# A nanobody against an ArnR1-like winged helix-turn-helix protein

The target was an ArnR1-like winged helix-turn-helix domain-containing protein from Methanosarcinaceae.

Target sequence: MMEEIDEIDLFLDSQVKTEKELMQEKCEKTYNAASSQTRRNIMRTVCFLGKRKVELLKETGLDEAALKFHTEILISADFLFQDEKGVYRLTELGLKVLPKL

Starting nanobody, numbered sequentially rather than by an antibody scheme: QVQLQESGGGLVQAGGSLRLSCAASGRTFSIKRMGWYRQAPGKEREFVATINSDGYTSYADSVKGRFTISRDNAKNTVYLQMNSLKPEDTAVYYCAAADTSNLYGAKNPSNYDYWGQGTQVTVSS

Structure prediction before any mutation:
């Protein structure tokens, strides 16, 4: 019997997201990350200059838990990253979208 | 679904140079950070260098000033230029990639999602 590879193909298809589904998920992450005024303020505070955690806490007025929560969302959306010393910086994407927020 | 292929390893005399390449293929649009690890016989895998898609880098102290990491985002390829090689640099060099731009933890191998097969670098004294 020709193994139509139906069962194997169907299993593999169910385990692998399509490129369209991955792009849709990225768009949703981007929208959700930018939907918070708090997260937009964090991005504006960081802007073109890196900011240490202490500087962000002071300039945004957030406590550590709130800053962690919001920065993790921005990092997941690829608007923000930390360099090797832990300084928060906007990615190229974050810098491009900031003026439109 | 991301495949990493290293090349450029080989045998070289101490003081010499080698340039490693790592090309990513497959679903590469999510790759935000690429880097190099190495493993000598009987030792744990050791961080060497990493670079994110914005060009920020991090290096192990043992290679600073001697090794340079660079990338070509259009080709999803990372390079490791290794100068002033020492016998202690002898190892299998592995390429790694991650879907985060974060560098603050990039020295932990568990923070990489994809790994290559490795390429041997041997530095003779």
């Amino acid at each position: 019997m020709m193994e139509e590879i139906d069962e194997i193909d169907l299993f593999l298809d169910s385990q692998v997201k399509t490129e369209k589904e991955l792009m849709q998920e990225k768009c949703e992450k981007t929208y959700n990350a930018a939907s918070s005024q708090t997260r937009r303020n964090i991005m504006r505070t960081v802007c073109f200059l890196g900011k240490r955690k202490v500087e962000l806490l002071k300039e945004t007025g957030l406590d550590e838990a709130a800053l962690k929560f919001h920065t993790e969302i921005l990092i997941s959306a690829d608007f923000l990253f930390q360099d090797e010393k832990g300084v928060y910086r906007l990615t190229e994407l974050g810098l491009k979208v900031l003026p439109k927020l | 679904q991301v495949q990493l292929q290293e090349s450029g390893g080989g045998l070289v005399q101490a003081g010499g140079s080698l340039r490693l390449s790592c090309a990513a293929s497959g679903r590469t649009f999510s790759i935000k950070r690429m880097g190099w690890y190495r493993q000598a016989p009987g030792k744990e895998r050791e961080f060497v260098a990493t670079i994110n898609s914005d060009g920020y880098t991090s290096y192990a102290d043992s290679v600073k000033g001697r090794f340079t990491i660079s990338r070509d985002n259009a080709k999803n390829t990372v390079y490791l230029q290794m100068n002033s090689l020492k016998p202690e640099d002898t190892a299998v060099y592995y390429c790694a990639a991650a879907d985060t731009s974060n560098l603050y933890g990039a020295k932990n191998p568990s923070n990489y999602d994809y790994w290559g097969q490795g390429t041997q670098v041997t530095v003779s004294s």

Nothing was measured in an assay; every structure and every effect on binding was a computed prediction.

## CDR2 and CDR3 along the target's strands

The first candidate carried Y56D, and its predicted effect on binding was a reduction from the starting design. In CDR2, Tyr56 had rested against the target's Phe81 and Arg89, whereas the aspartate variant could not be placed reliably. Aspartate might have paired with the arginine, but the lost aromatic surface apparently mattered more. The starting sequence remained the working design.

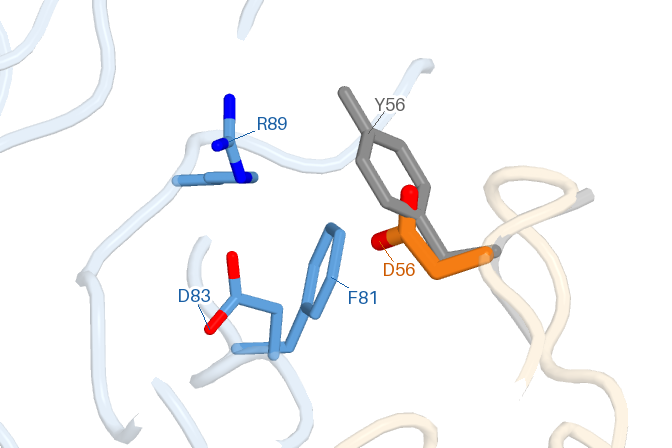
Y56D overlaid on the earlier pose, with the old side chain in gray, the new one in orange and target residues Phe81, Asp83 and Arg89 in blue. Each close-up shows one of several predicted models, with close polar atoms joined by dashes; the description keeps to bonds found in a majority of the models.

With S101D in CDR3, modelled binding dropped. Ser101 had hydrogen-bonded to the target's Asp78 and touched its Phe81. No dependable pose emerged for the variant, but replacing a hydroxyl with a carboxylate probably turned that hydrogen bond into a repulsion.

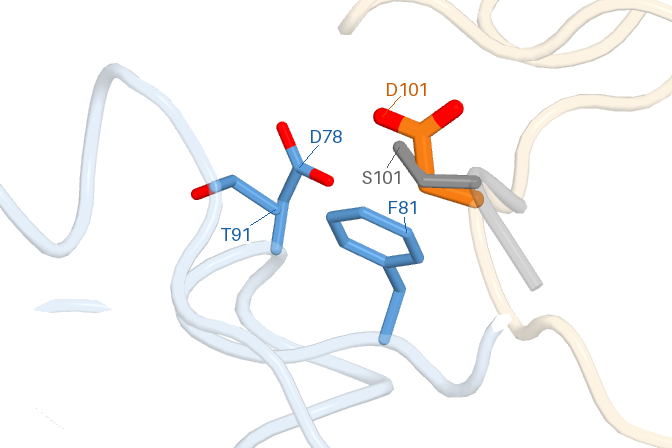
S101D overlaid on the earlier pose, beside target Asp78, Phe81 and Thr91.

The binder with Y104G was predicted to underperform the working design. Tyr104 in CDR3 had lain against the target's Gln82, Lys85 and Gly86, and the variant's contacts were uncertain. Glycine removes the side chain and loosens the backbone, either of which could have been costly.

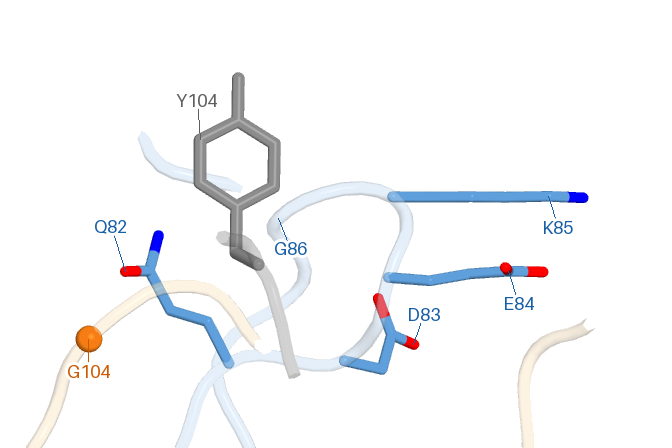
Y104G overlaid on the earlier pose, beside target Gln82, Lys85 and Gly86.

The sequence containing L103E was expected to bind more loosely. Leu103 in CDR3 had made a main-chain hydrogen bond with the backbone of target Gln82 while leaning on the neighbouring Asp83. The glutamate's position was unresolved, though a negative charge so near Asp83 was plausibly unwelcome.

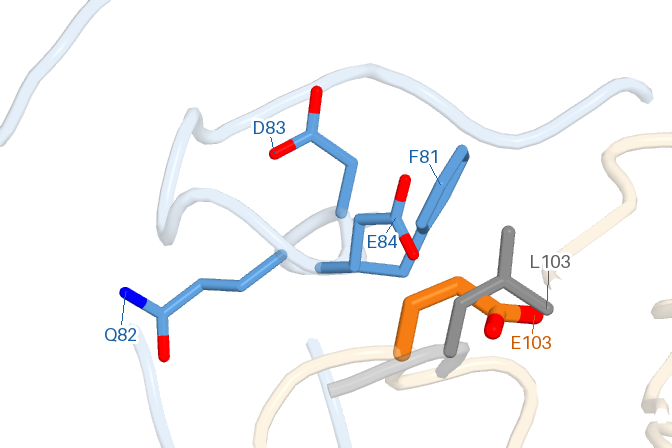
L103E with target Phe81, Gln82, Asp83 and Glu84.

The computed effect of Y56G/S58D, both in CDR2, was weaker binding. The pair removed the ring that had covered target Phe81 and Arg89, and put an acid where the binder's Ser58 had hydrogen-bonded to target Glu84. No reliable complex was obtained, and the loss could not be assigned to either substitution alone.

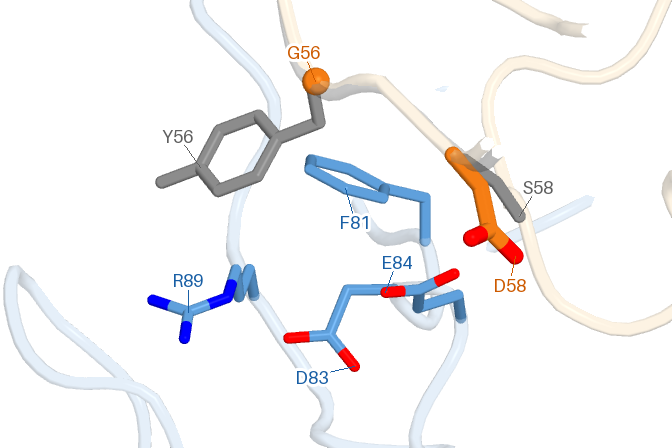
Y56G/S58D overlaid on the earlier pose, beside target Phe81, Glu84 and Arg89.

When Y56M was tried, predicted binding fell. Methionine kept a sizeable nonpolar side chain at this binder position, yet gave no trustworthy arrangement against target Phe81 and Arg89. This suggested that the site favoured a flat ring over hydrophobic bulk alone.

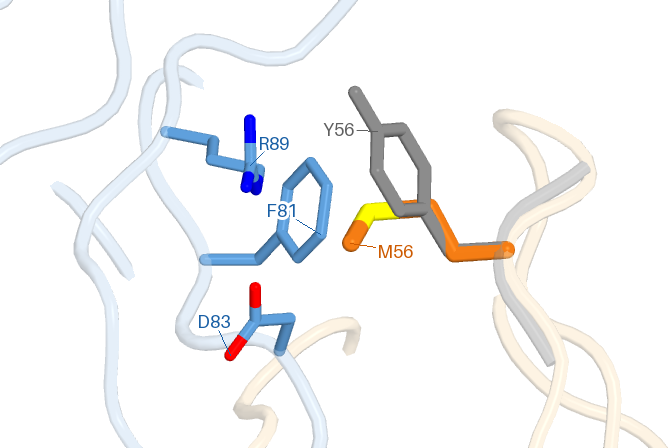
Y56M overlaid on the earlier pose, beside target Phe81, Asp83 and Arg89.

The candidate with L103D fell short of the working design in modelled binding. Like glutamate, aspartate replaced the leucine's contact on target Asp83 with a potential charge repulsion, and its placement remained uncertain. Shortening the acid offered no rescue.

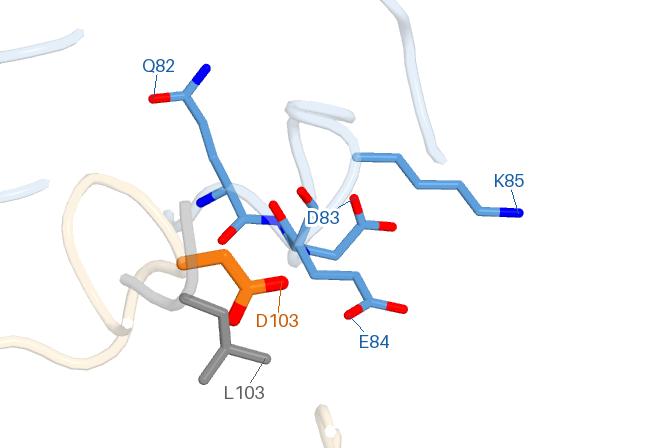
L103D overlaid on the earlier pose, beside target Gln82, Asp83 and Glu84.

The sequence containing D54Y was predicted to bind about as tightly as the working design. Asp54 in CDR2 had touched target Thr91 and hydrogen-bonded to the backbone of Glu92, while sitting close to that residue's negative charge. Tyrosine lay against both residues and hydrogen-bonded to target Asp78 instead. The gains and losses may have cancelled, and the substitution was not kept.

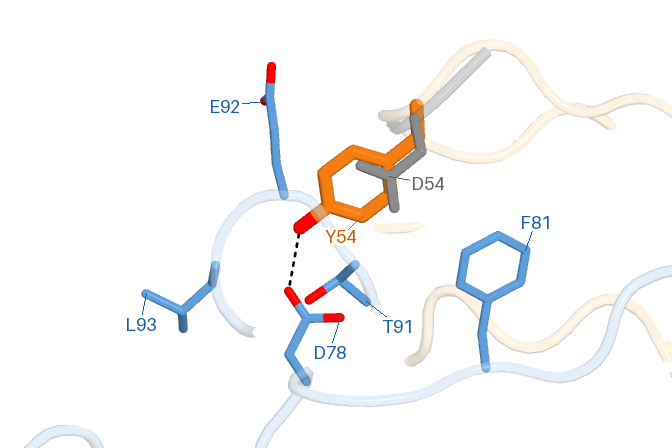
D54Y with target Asp78, Thr91 and Glu92.

The predicted effect of L103P was a loss of affinity. Proline lacks an amide hydrogen and constrains the main chain, so it may have disrupted the backbone pairing between the binder's Leu103 and target Gln82. No clear pose was available to confirm this.

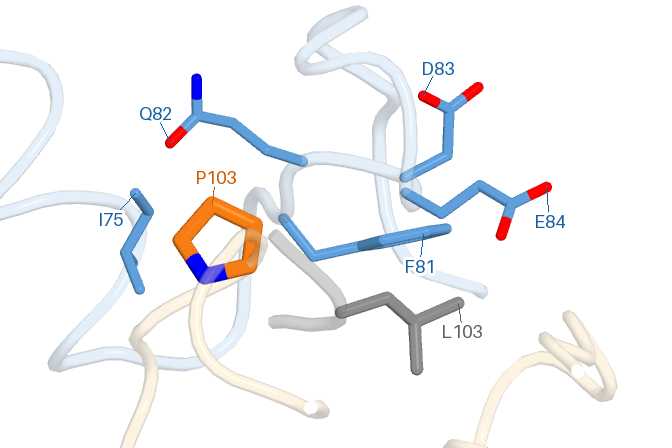
L103P overlaid on the earlier pose, beside target Phe81, Gln82 and Asp83.

With S58G/Y104F, computed binding declined. Each substitution removed a hydroxyl from the binder: that of Ser58, the hydrogen-bond partner of target Glu84, and that of Tyr104, beside target Gln82, Lys85 and Gly86. The variant had no well-defined placement, and this candidate alone could not separate the two effects.

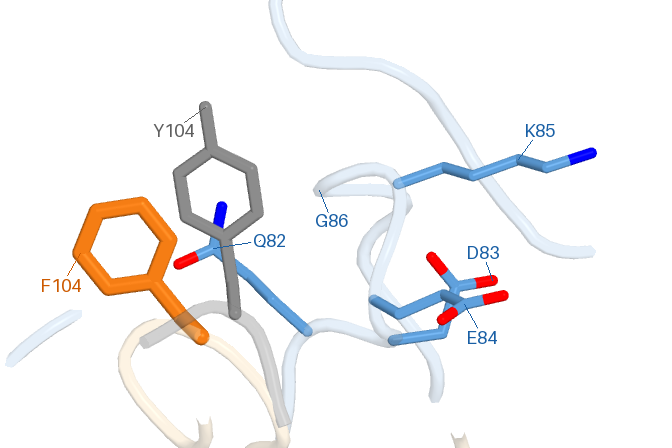
Y104F overlaid on the earlier pose, beside target Gln82, Lys85 and Gly86.

## CDR1 at the Leu22 helix, and CDR2 and CDR3 near Phe81 and Gln82

The binder with R27W/D54N was predicted to outbind the working design by a large margin. In CDR1, Arg27 had hydrogen-bonded to the backbone of target Lys17 and touched Leu22. Tryptophan gave up that bond and lay against Glu19 and Leu22 on the target helix, while the binder's Phe29 gained contact with target Lys26.

In CDR2, Asn54 rested on target Phe81 and Thr91, without the charge that aspartate had held near Glu92. Broader coverage of the helix and relief of repulsion were both plausible contributions, but neither substitution was tested alone. Both entered the working design.

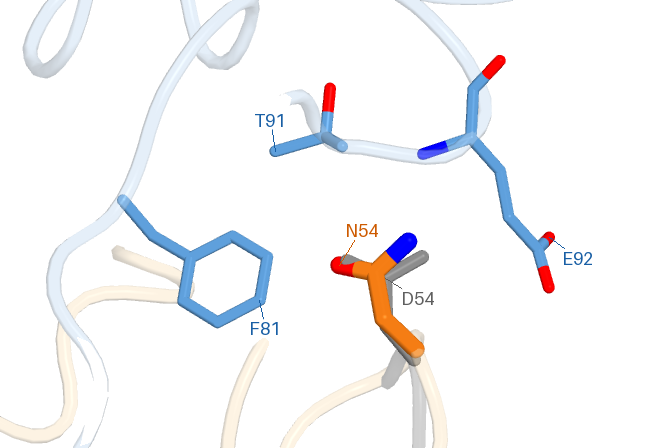
D54N with target Phe81, Thr91 and Glu92.

On this new background, the sequence containing Y104F bound with essentially unchanged predicted tightness. Phenylalanine kept the tyrosine's backbone hydrogen bond to target Gln82 and its contacts with Gln82 and Gly86. It also reached target Lys85, while the binder's Phe29 lost touch with target Lys26. The tyrosine hydroxyl thus seemed dispensable, pointing to S58G as the likelier liability in the earlier pair, although the backgrounds differed. Y104F was not retained.

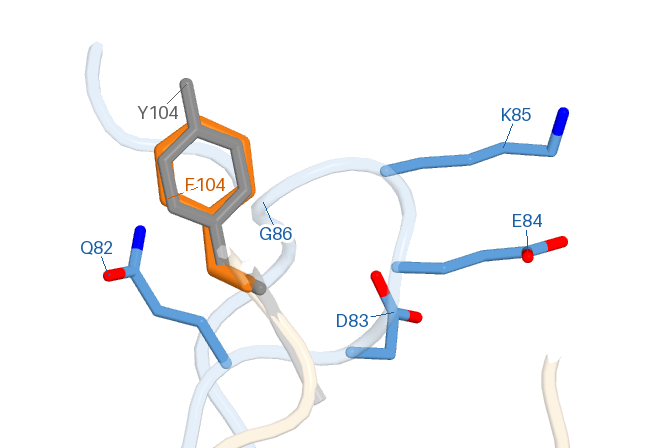
Y104F with target Gln82, Lys85 and Gly86.

The modelled effect of S30I on binding was an improvement. Ser30 in CDR1 had made no lasting contact, whereas isoleucine settled against target Leu22 and Lys26. Its neighbours in the binder also engaged more fully, Trp27 reaching target Thr18 and Phe29 reaching target Glu19 and Leu22, and the binder's Lys32 no longer sat near the like charge of Lys26. A branched hydrocarbon probably suited the surface formed by leucine and the aliphatic stem of lysine. The substitution was carried forward.

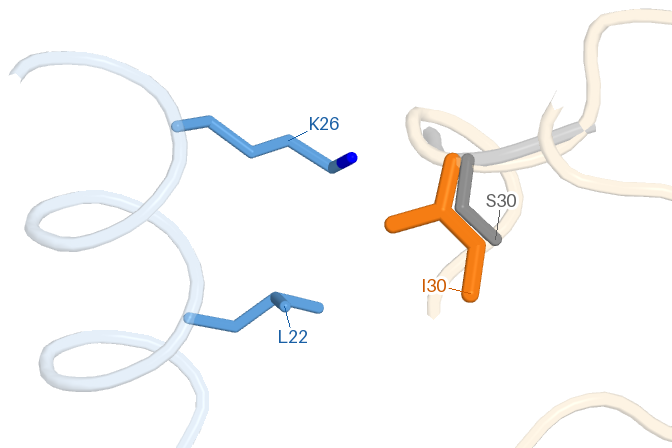
S30I with target Leu22 and Lys26.

## The surface from Gln82 to Arg89

When Y104V was tried, predicted binding rose. In the working design, Tyr104 had contacted target Gln82, Lys85 and Gly86 and shared a backbone hydrogen bond with Gln82; valine kept only the packing against Gln82. Elsewhere, the binder's Tyr56 gained a hydrogen bond to target Arg89, and its Asn54 lost one that it had by then formed with the backbone of target Glu92. These contacts did not readily explain the gain, though a compact side chain may have let the loops seat differently. Val104 joined the working design.

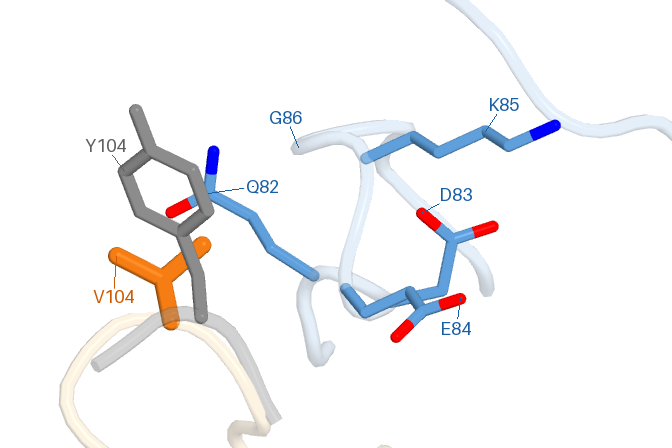
Y104V with target Gln82, Lys85 and Gly86.

The binder with Y56F roughly matched the working design in computed affinity. Phenylalanine preserved the contacts with target Phe81 and Arg89 but lost the hydrogen bond to the arginine. Taken with the aspartate and methionine results, this implied that the ring mattered more than its hydroxyl. The binder kept Tyr56.

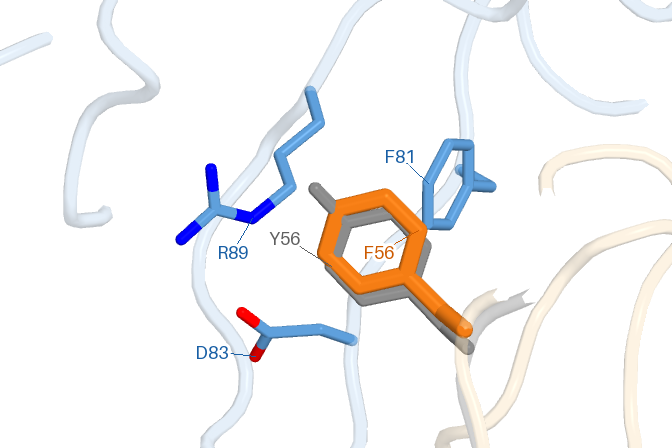
Y56F with target Phe81, Asp83 and Arg89.

The sequence containing T57R was expected to bind about as tightly as the working design. Thr57 in CDR2 had only grazed target Glu84, and arginine did the same. The opposite charges formed no salt bridge in the model, which may explain the indifference, and the substitution was left out.

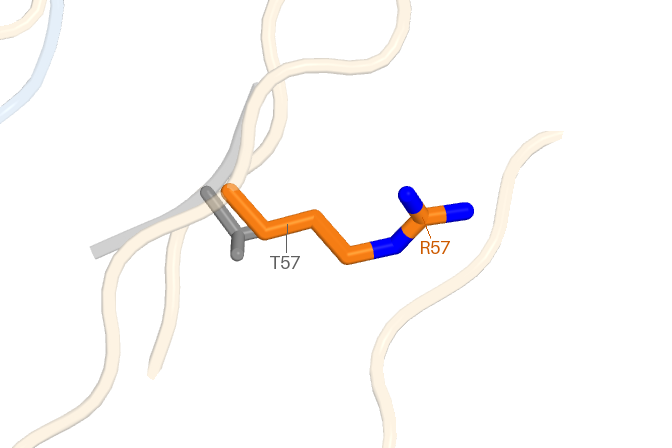
T57R, with no target residue near enough to be drawn.

## The assembled interface

The best design overall carried R27W/S30I/D54N/Y104V. It was predicted to bind far better than the starting nanobody, and its interface was modelled with confidence.

Final sequence: QVQLQESGGGLVQAGGSLRLSCAASGWTFIIKRMGWYRQAPGKEREFVATINSNGYTSYADSVKGRFTISRDNAKNTVYLQMNSLKPEDTAVYYCAAADTSNLVGAKNPSNYDYWGQGTQVTVSS

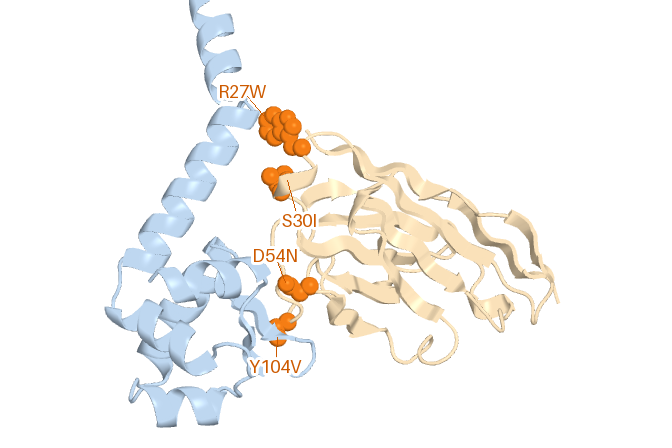
The whole final complex, with the target in pale blue, the binder in pale orange and the side chains that differ from the start as orange spheres.

On the target helix bearing Glu19, Leu22, Met23 and Lys26, the predictions favoured a nonpolar CDR1 face made of Trp27, Phe29 and Ile30, accompanied by a salt bridge from the binder's Asp99 to target Lys26. Of these positions, only 30 was tested by itself.

Along the target's strands, they favoured an aromatic ring at binder position 56 against Phe81 and Arg89, and small hydroxyl side chains at 101 and probably 58, facing target Asp78 and Glu84 respectively. The binder's Asn102 and Leu103 supplied hydrogen bonds to the backbone of target Gln82. A compact nonpolar residue was preferred at binder position 104. Neutral asparagine suited position 54 in combination with Trp27, although removing the charge with tyrosine had brought no gain.

The predictions disfavoured acids at binder positions 56, 101 and 103, methionine at 56, proline at 103 and glycine at 104. Replacements of the binder's Ser58 also fared poorly, but were tried only in pairs.